# Editing a nanobody against the protease Prp

The target is Prp, a ribosomal processing cysteine protease from Eubacteriales. All structures and binding effects here come from computation, and none has been measured.

Target sequence: MTKVVFRRDAEGMVSSVDILGHAGYADEGEDIVCAAITSAVQLAHIMLNDMMGLVFDTVVEQEGAHIAMDFSDDVREAAQNVLEALQMHYREMQENYPEFIQVTEV

Starting nanobody: QVQLQESGGGLVQPGGSLRLSCAASGSVFSDHQAGWYRQAPGKQRELVAAITKVDGTRYADSVKGRFTISRDNAKNTVYLQMNSLKPEDTAVYYCTAERHFAGEDYWGQGTQVTVSS

Structure prediction before any mutation:
Amino acid sequence: MTKVVFRRDAEGMVSSVDILGHAGYADEGEDIVCAAITSAVQLAHIMLNDMMGLVFDTVVEQEGAHIAMDFSDDVREAAQNVLEALQMHYREMQENYPEFIQVTEV
Amino acid sequence: QVQLQESGGGLVQPGGSLRLSCAASGSVFSDHQAGWYRQAPGKQRELVAAITKVDGTRYADSVKGRFTISRDNAKNTVYLQMNSLKPEDTAVYYCTAERHFAGEDYWGQGTQVTVSS
Repeated sequence: MTKVVFRRDAEGMVSSVDILGHAGYADEGEDIVCAAITSAVQLAHIMLNDMMGLVFDTVVEQEGAHIAMDFSDDVREAAQNVLEALQMHYREMQENYPEFIQVTEV
Repeated sequence: QVQLQESGGGLVQPGGSLRLSCAASGSVFSDHQAGWYRQAPGKQRELVAAITKVDGTRYADSVKGRFTISRDNAKNTVYLQMNSLKPEDTAVYYCTAERHFAGEDYWGQGTQVTVSS
């Protein structure tokens, strides 16, 4: 099971995204969902960093299957459309694959 | 394997200016986010400035308005123009090239900047 955590600031803006999962121990079907989860966050990162030129903190840990993005106050508002789309996408994936992905907001 | 080499550090009086250069051994800055980090003795390493491959920039609050990051892809070089230097800017400055989901991040060996009377 992959866990995706969205955090919001006091103004309701998404401030961070954390993706936590087990690499190398996927059941049949789980590796496809894990690949889809990773592909979506990579696309979001390309849109934010490569296309929009936003600088934010990124962690990619292959062994822990941990991907994190953290948005400081100065870039947070500009990132919201992409981050909201990512959250919508992951929530739809959770509806279709509830045993493989869990999306939470804190 | 790409190597990053910083230059332009040294001793300067408060209020002075320095320009740091970071030369890459290959064409890395067209595909990577470039950055300058600094570390003073007993402190954690901190981001000073970064520039994306589409020229988006970010600065630490402590250097906004005083420091400017730029790049010259034809020379495989990134610069940090440091104006109105303060004793608090004293640190070892490291150049970086980062490509978060692909390839390795590269770090220079660092150049010392000392701001004192």

Numbering runs sequentially along each chain. The nanobody sits against a target helix and its neighboring strands and loops. From CDR3, His100 and Phe101 lie where helix meets strands, around the target's His45. From CDR1, Gln33 hydrogen-bonds to the target's Asn49. CDR2 covers the target's Asp50, Gly53 and Val55, and reaches out to its Ser72 and Asp74.

Each round edits the best binder so far, the parent sequence, which carries on unless a variant beats it.

Round 1. H100W/F101S changes both CDR3 rings. His100 rests against the target's His45 and Thr58, and Phe101 against its Val41, Gln42, His45, Val60 and Ile67. The pair likely disfavors complex formation. No reliable pose emerges, perhaps because serine leaves a largely hydrophobic patch uncovered in this setting.

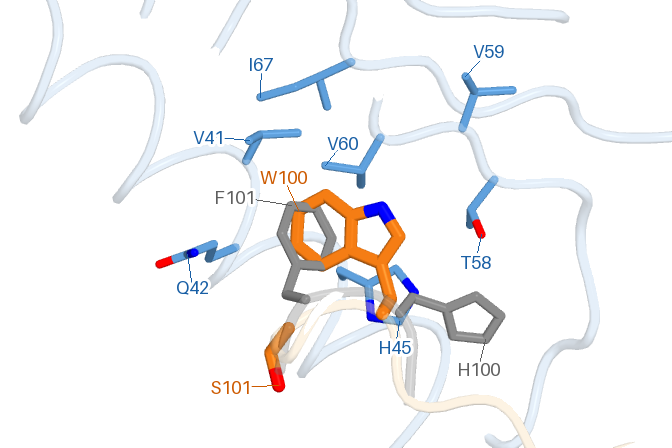
H100W/F101S near the target's Val41, His45 and Ile67, with old side chains gray, new ones orange and target residues blue. Dashes in these pictures mark polar contacts in a single prediction; the text goes by what most predictions agree on, which may be fewer bonds.

Round 2. K53Y/F101S replaces Lys53, which forms a salt bridge with the target's Asp50, along with Phe101. Think of it as a large predicted downgrade to binding. The variant cannot be placed with confidence, and giving up a charge pair and a contacting ring together may be too much.

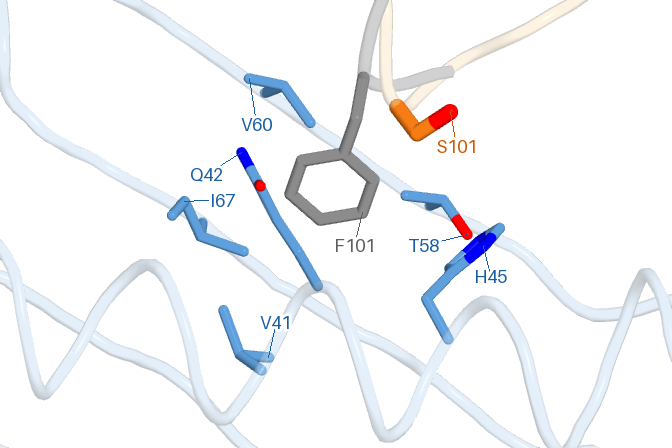
F101S laid onto the parent's pose, near the target's Val41, Val60 and Ile67.

Round 3. Q33L/F101D alters Gln33, which touches the target's Asn49 and Val55, and again Phe101. The computed effect on binding is strongly unfavorable, with the pose unresolved. Leucine's side chain cannot hydrogen-bond, and aspartate would bring a charge to a greasy surface, so either could be responsible.

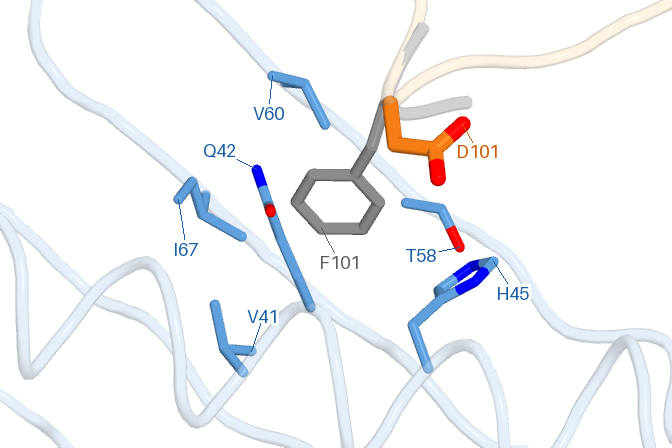
F101D laid onto the parent's pose, near the target's Val41, Val60 and Ile67.

Round 4. T57Y/H100N changes Thr57, which just grazes the target's Gly53 and Val55, and His100, beside its His45 and Thr58. The predicted verdict is destabilizing for binding. There is no dependable pose to inspect, though asparagine plausibly offers the target less surface than a ring does.

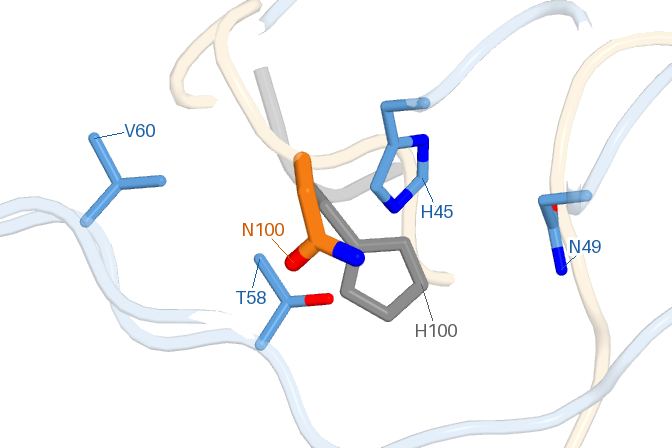
H100N near the target's His45, Asn49 and Thr58.

Round 5. G56I/R58K edits CDR2. Gly56 skims the target's Gly53 and Val55, while Arg58 leans on Val55, hydrogen-bonds to Ser72 and pairs with Asp74. The expected consequence is roughly preserved binding, so the parent sequence stays. The pose shifts: Lys58 now hydrogen-bonds to the target's Asn49 and touches its Gly53 and Val55, while Ile56 makes only glancing contact. The binder's Thr52 trades the target's Gly53 for a hydrogen bond to the Asp50 backbone, and its Gln33 and Ala50 leave Val55. Gains and losses seem to cancel.

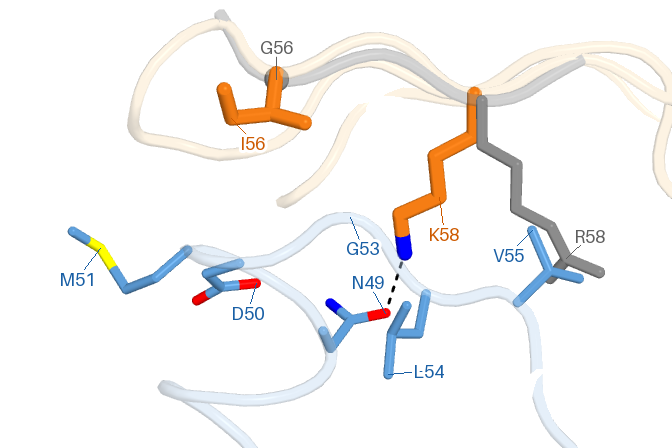
G56I/R58K near the target's Asn49, Asp50 and Val55, with the old binder laid onto the new pose.

Round 6. G56A/F101W enlarges both Gly56, at the edge of the interface, and Phe101, on the hydrophobic patch. Against the parent sequence, this is predicted to make a far poorer binder. The pose is uncertain. Tryptophan may not fit where phenylalanine does, although alanine could also strain the CDR2 turn.

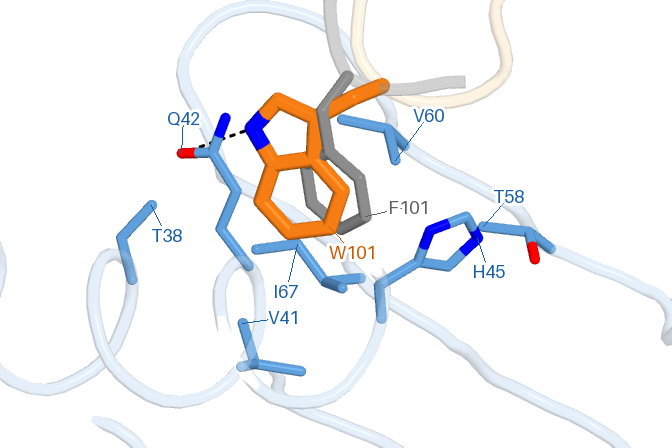
F101W near the target's Val41, His45 and Val60.

Round 7. V54L/R58Y changes Val54, which touches the target's Asp50, and Arg58, the partner of its Ser72 and Asp74. These edits likely disfavor complex formation. No clear pose results, but tyrosine lacks the positive charge that would suit this acidic spot.

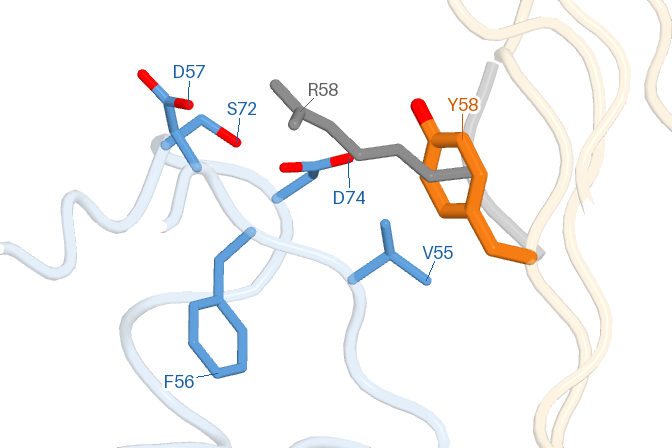
R58Y near the target's Val55, Ser72 and Asp74.

Round 8. R58K/H100W revisits Arg58, by the target's Ser72 and Asp74, and His100, by its His45 and Thr58. Think of this as a predicted upgrade to binding, and both edits enter the parent sequence. Lys58 keeps the Val55 contact and Ser72 hydrogen bond, without the salt bridge in this model. Trp100 touches the same residues as histidine, while the binder's Phe101 loses the target's Val41. The broader ring may pack better, but the contacts do not really explain the gain.

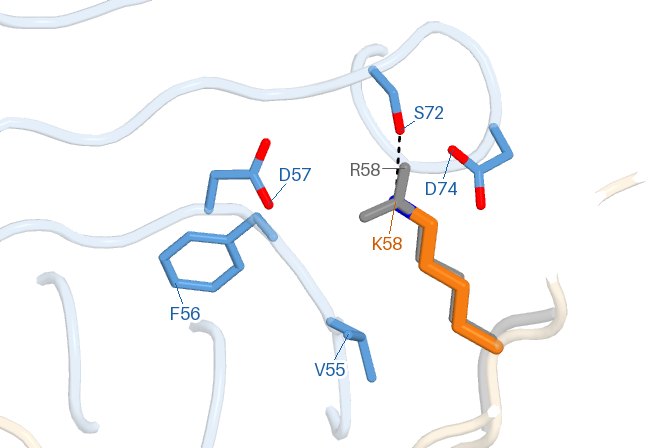
R58K near the target's Val55, Ser72 and Asp74.

Round 9. T52K/V54N replaces Thr52, against the target's Gly53, and Val54, against its Asp50. The modelled effect on binding is sharply unfavorable, and no pose is trustworthy. A long lysine may not fit where CDR2 closely approaches the target's loop, and asparagine could contribute too.

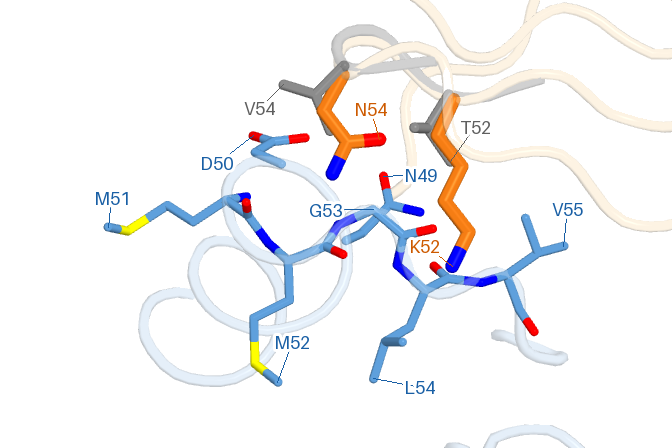
T52K/V54N laid onto the parent's pose, near the target's Asp50, Gly53 and Val55.

Round 10. G56Y/F101Y puts tyrosines in place of the peripheral Gly56 and of Phe101, now against the target's Gln42, His45, Val60 and Ile67. The computed verdict is severely destabilizing for binding. With the pose in doubt, a crowded CDR2 turn and a hydroxyl facing hydrophobic residues are both possible causes.

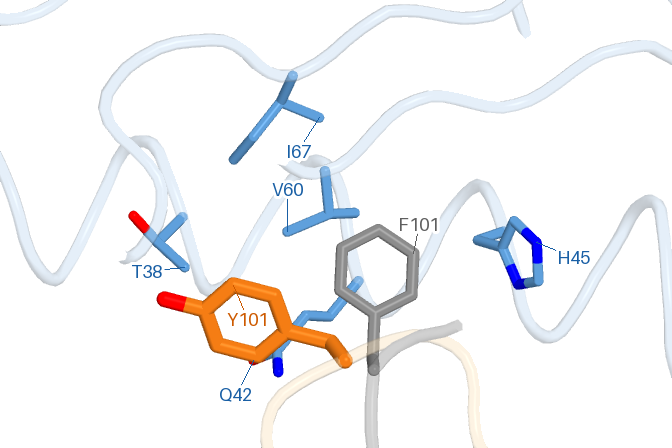
F101Y near the target's Gln42, Val60 and Ile67.

Round 11. T57I/D105E changes Thr57, which only brushes the target's Val55, and Asp105, which has no lasting target contact. The predicted consequence is strengthened binding, and both are carried forward. Ile57 merely grazes the target's Gly53, Glu105 stays out of contact, and the binder's Phe101 regains the target's Val41. Any benefit is probably indirect, perhaps through loop shape.

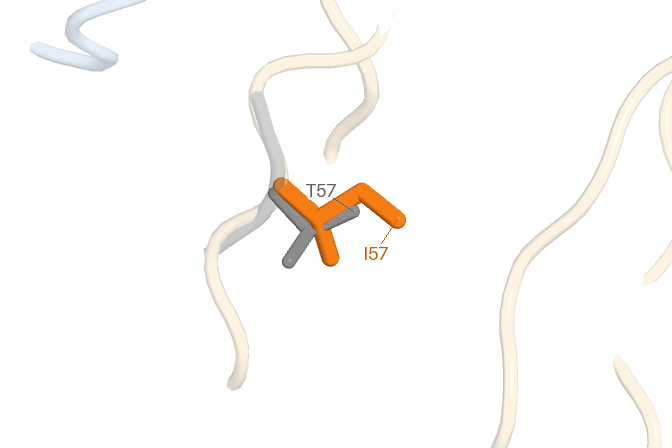
T57I, with no target residue close enough to draw.

Round 12. A50L/K58L edits Ala50 and Lys58, which both touch the target's Val55. In the current parent sequence, Lys58 also engages its Ser72 and Asp74. The variant is expected to be a much poorer binder, and it has no settled pose. Leucine may overfill alanine's space, and at position 58 it cannot make either polar interaction.

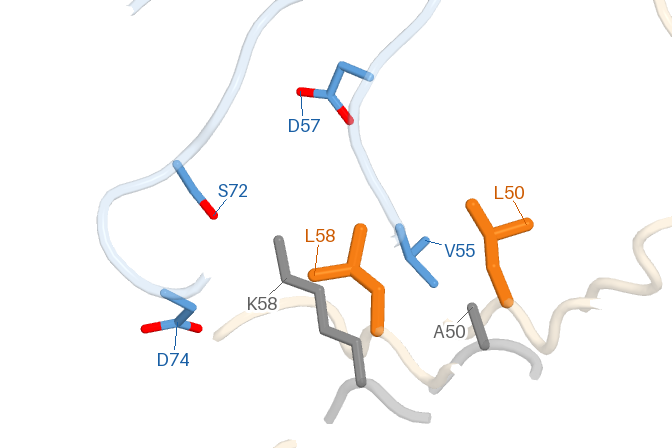
A50L/K58L near the target's Val55, Ser72 and Asp74.

Round 13. T52R/K58A lengthens Thr52, beside the target's Gly53, and trims Lys58, beside its Ser72 and Asp74. This likely disfavors complex formation by a wide margin. The placement is unreliable, but the result echoes rounds 9 and 12, with a long side chain at 52 and a nonpolar one at 58.

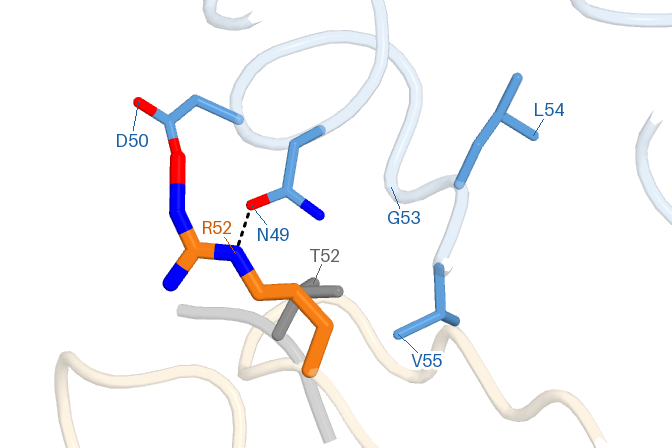
T52R near the target's Asp50, Gly53 and Val55.

Round 14. V54N/G56V changes Val54, next to the target's Asp50, and Gly56, which has little target contact. Think of it as a steep downgrade in predicted binding. No convincing pose appears. Glycine allows backbone angles that branched residues resist, yet isoleucine was tolerated in round 5, so valine cannot simply take the blame.

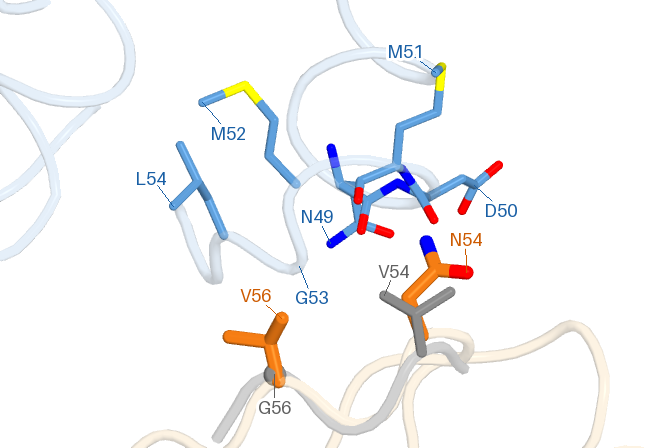
V54N/G56V laid onto the parent's pose, near the target's Asp50, Met51 and Gly53.

Round 15. V54Q/G56N puts amides at the same positions, facing the target's Asp50 and Gly53. The expected effect on binding is very unfavorable, again without a firm pose. Together with rounds 9 and 14, this suggests that polar replacements suit position 54 poorly, though none is tested alone.

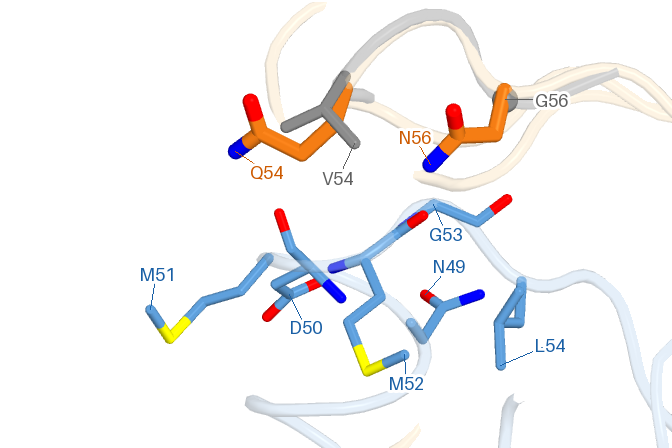
V54Q/G56N laid onto the parent's pose, near the target's Asn49, Asp50 and Gly53.

Round 16. R99K/F101S replaces Arg99, which has no steady target partner, and Phe101, which covers the patch around the target's Val41, Val60 and Ile67. The predicted verdict is stabilizing for binding, and both edits join the parent sequence. Lys99 takes over the salt bridge to the target's Asp50 from the binder's Lys53. Ser101 touches the target's Ile46, and Trp100 spreads across the vacated patch. Serine seems acceptable once another ring fills in. Round 1 also had Trp100 and Ser101, so the difference must involve Lys99 or the other edits kept since.

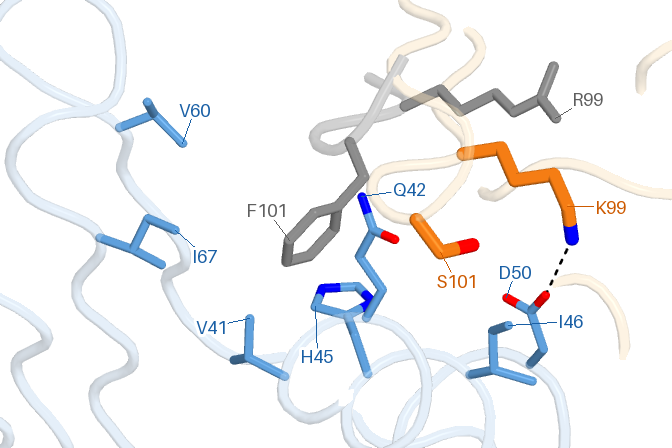
R99K/F101S near the target's Val41, Ile46 and Asp50.

Round 17. K58I/W100Y changes Lys58, now touching the target's Val55 and Ser72, and Trp100, which spans its Val41, Gln42, His45, Thr58, Val60 and Ile67. The modelled consequence is greatly weakened binding. Ile58 keeps Val55 but loses the Ser72 hydrogen bond, and Tyr100 no longer reaches Val41 or Ile67. Both losses probably matter, especially with no Phe101 to share the patch.

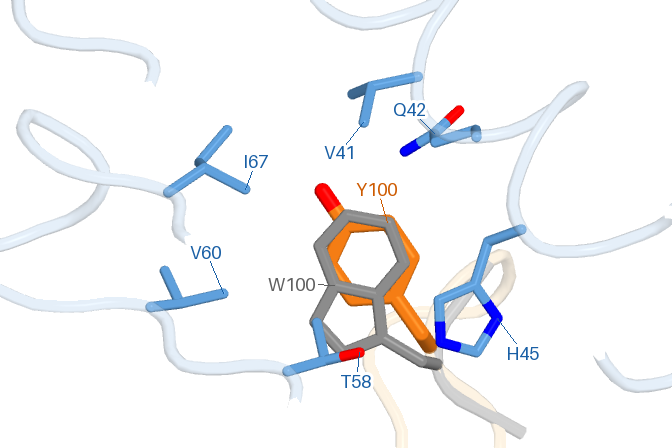
W100Y near the target's Val41, His45 and Ile67.

Round 18. V54E/K58V edits Val54, now loosely alongside the target's Asn49 through Gly53, and Lys58, bonded to its Ser72. Compared with the parent sequence, this is predicted to be a far poorer binder. The pose is undetermined, but glutamate could repel the target's Asp50, and valine's side chain offers no hydrogen bond.

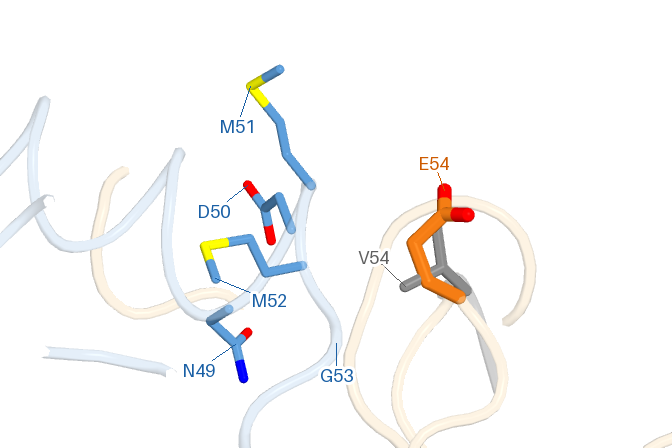
V54E near the target's Asn49, Asp50 and Met51.

Round 19. Q33D/K58M replaces Gln33 and Lys58, which flank the target's Val55 and hydrogen-bond to its Asn49 and Ser72, respectively. The pair likely disfavors complex formation heavily, and no credible pose is found. Aspartate is shorter than glutamine and adds charge near an acidic surface, while methionine has much of lysine's reach without its amine.

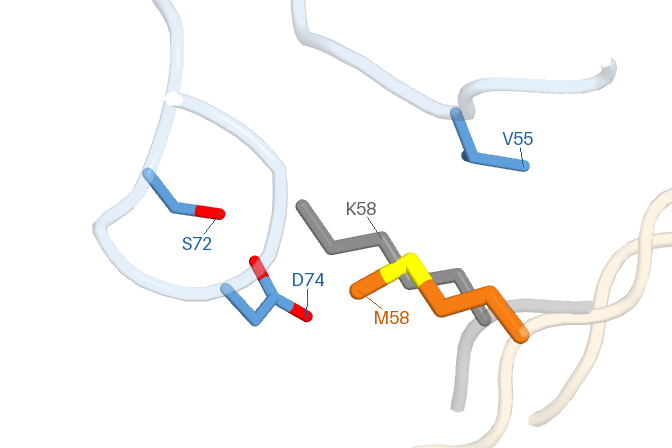
K58M near the target's Val55, Ser72 and Asp74.

The best design is the one from round 16, carrying T57I/R58K/R99K/H100W/F101S/D105E. Its interface is modelled with confidence, and it is predicted to bind far better than the start.

Final nanobody: QVQLQESGGGLVQPGGSLRLSCAASGSVFSDHQAGWYRQAPGKQRELVAAITKVDGIKYADSVKGRFTISRDNAKNTVYLQMNSLKPEDTAVYYCTAEKWSAGEEYWGQGTQVTVSS

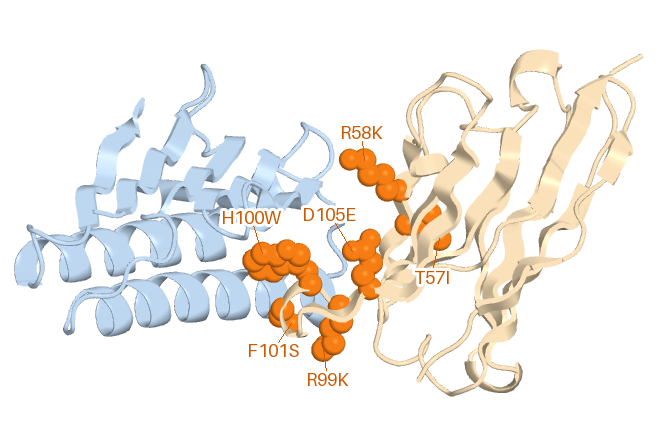
The whole final complex, with the target pale blue, the binder pale orange and side chains that differ from the start as orange spheres.

So what does Prp want? Every round changes two residues, so these preferences are inferences. The predictions favor a large aromatic on the target's patch of Val41, Gln42, His45, Val60 and Ile67. In the best design that is the binder's Trp100, with a small Ser101 beside it and Lys99 pairing with the target's Asp50. They also favor Gln33 for the hydrogen bond to the target's Asn49, and a long, positive side chain at binder position 58 to lie across the target's Val55 and reach its Ser72. Compact binder residues at 50, 52 and 54 suit the close approach to the helix end and loop, while Ile57 and Glu105 are kept without a clear contact role.

The predictions argue against uncharged replacements at binder position 58, bulk at 50 or 52, and polar or acidic residues at 54. Above all, they disfavor removing a ring from the hydrophobic patch unless another can take its place.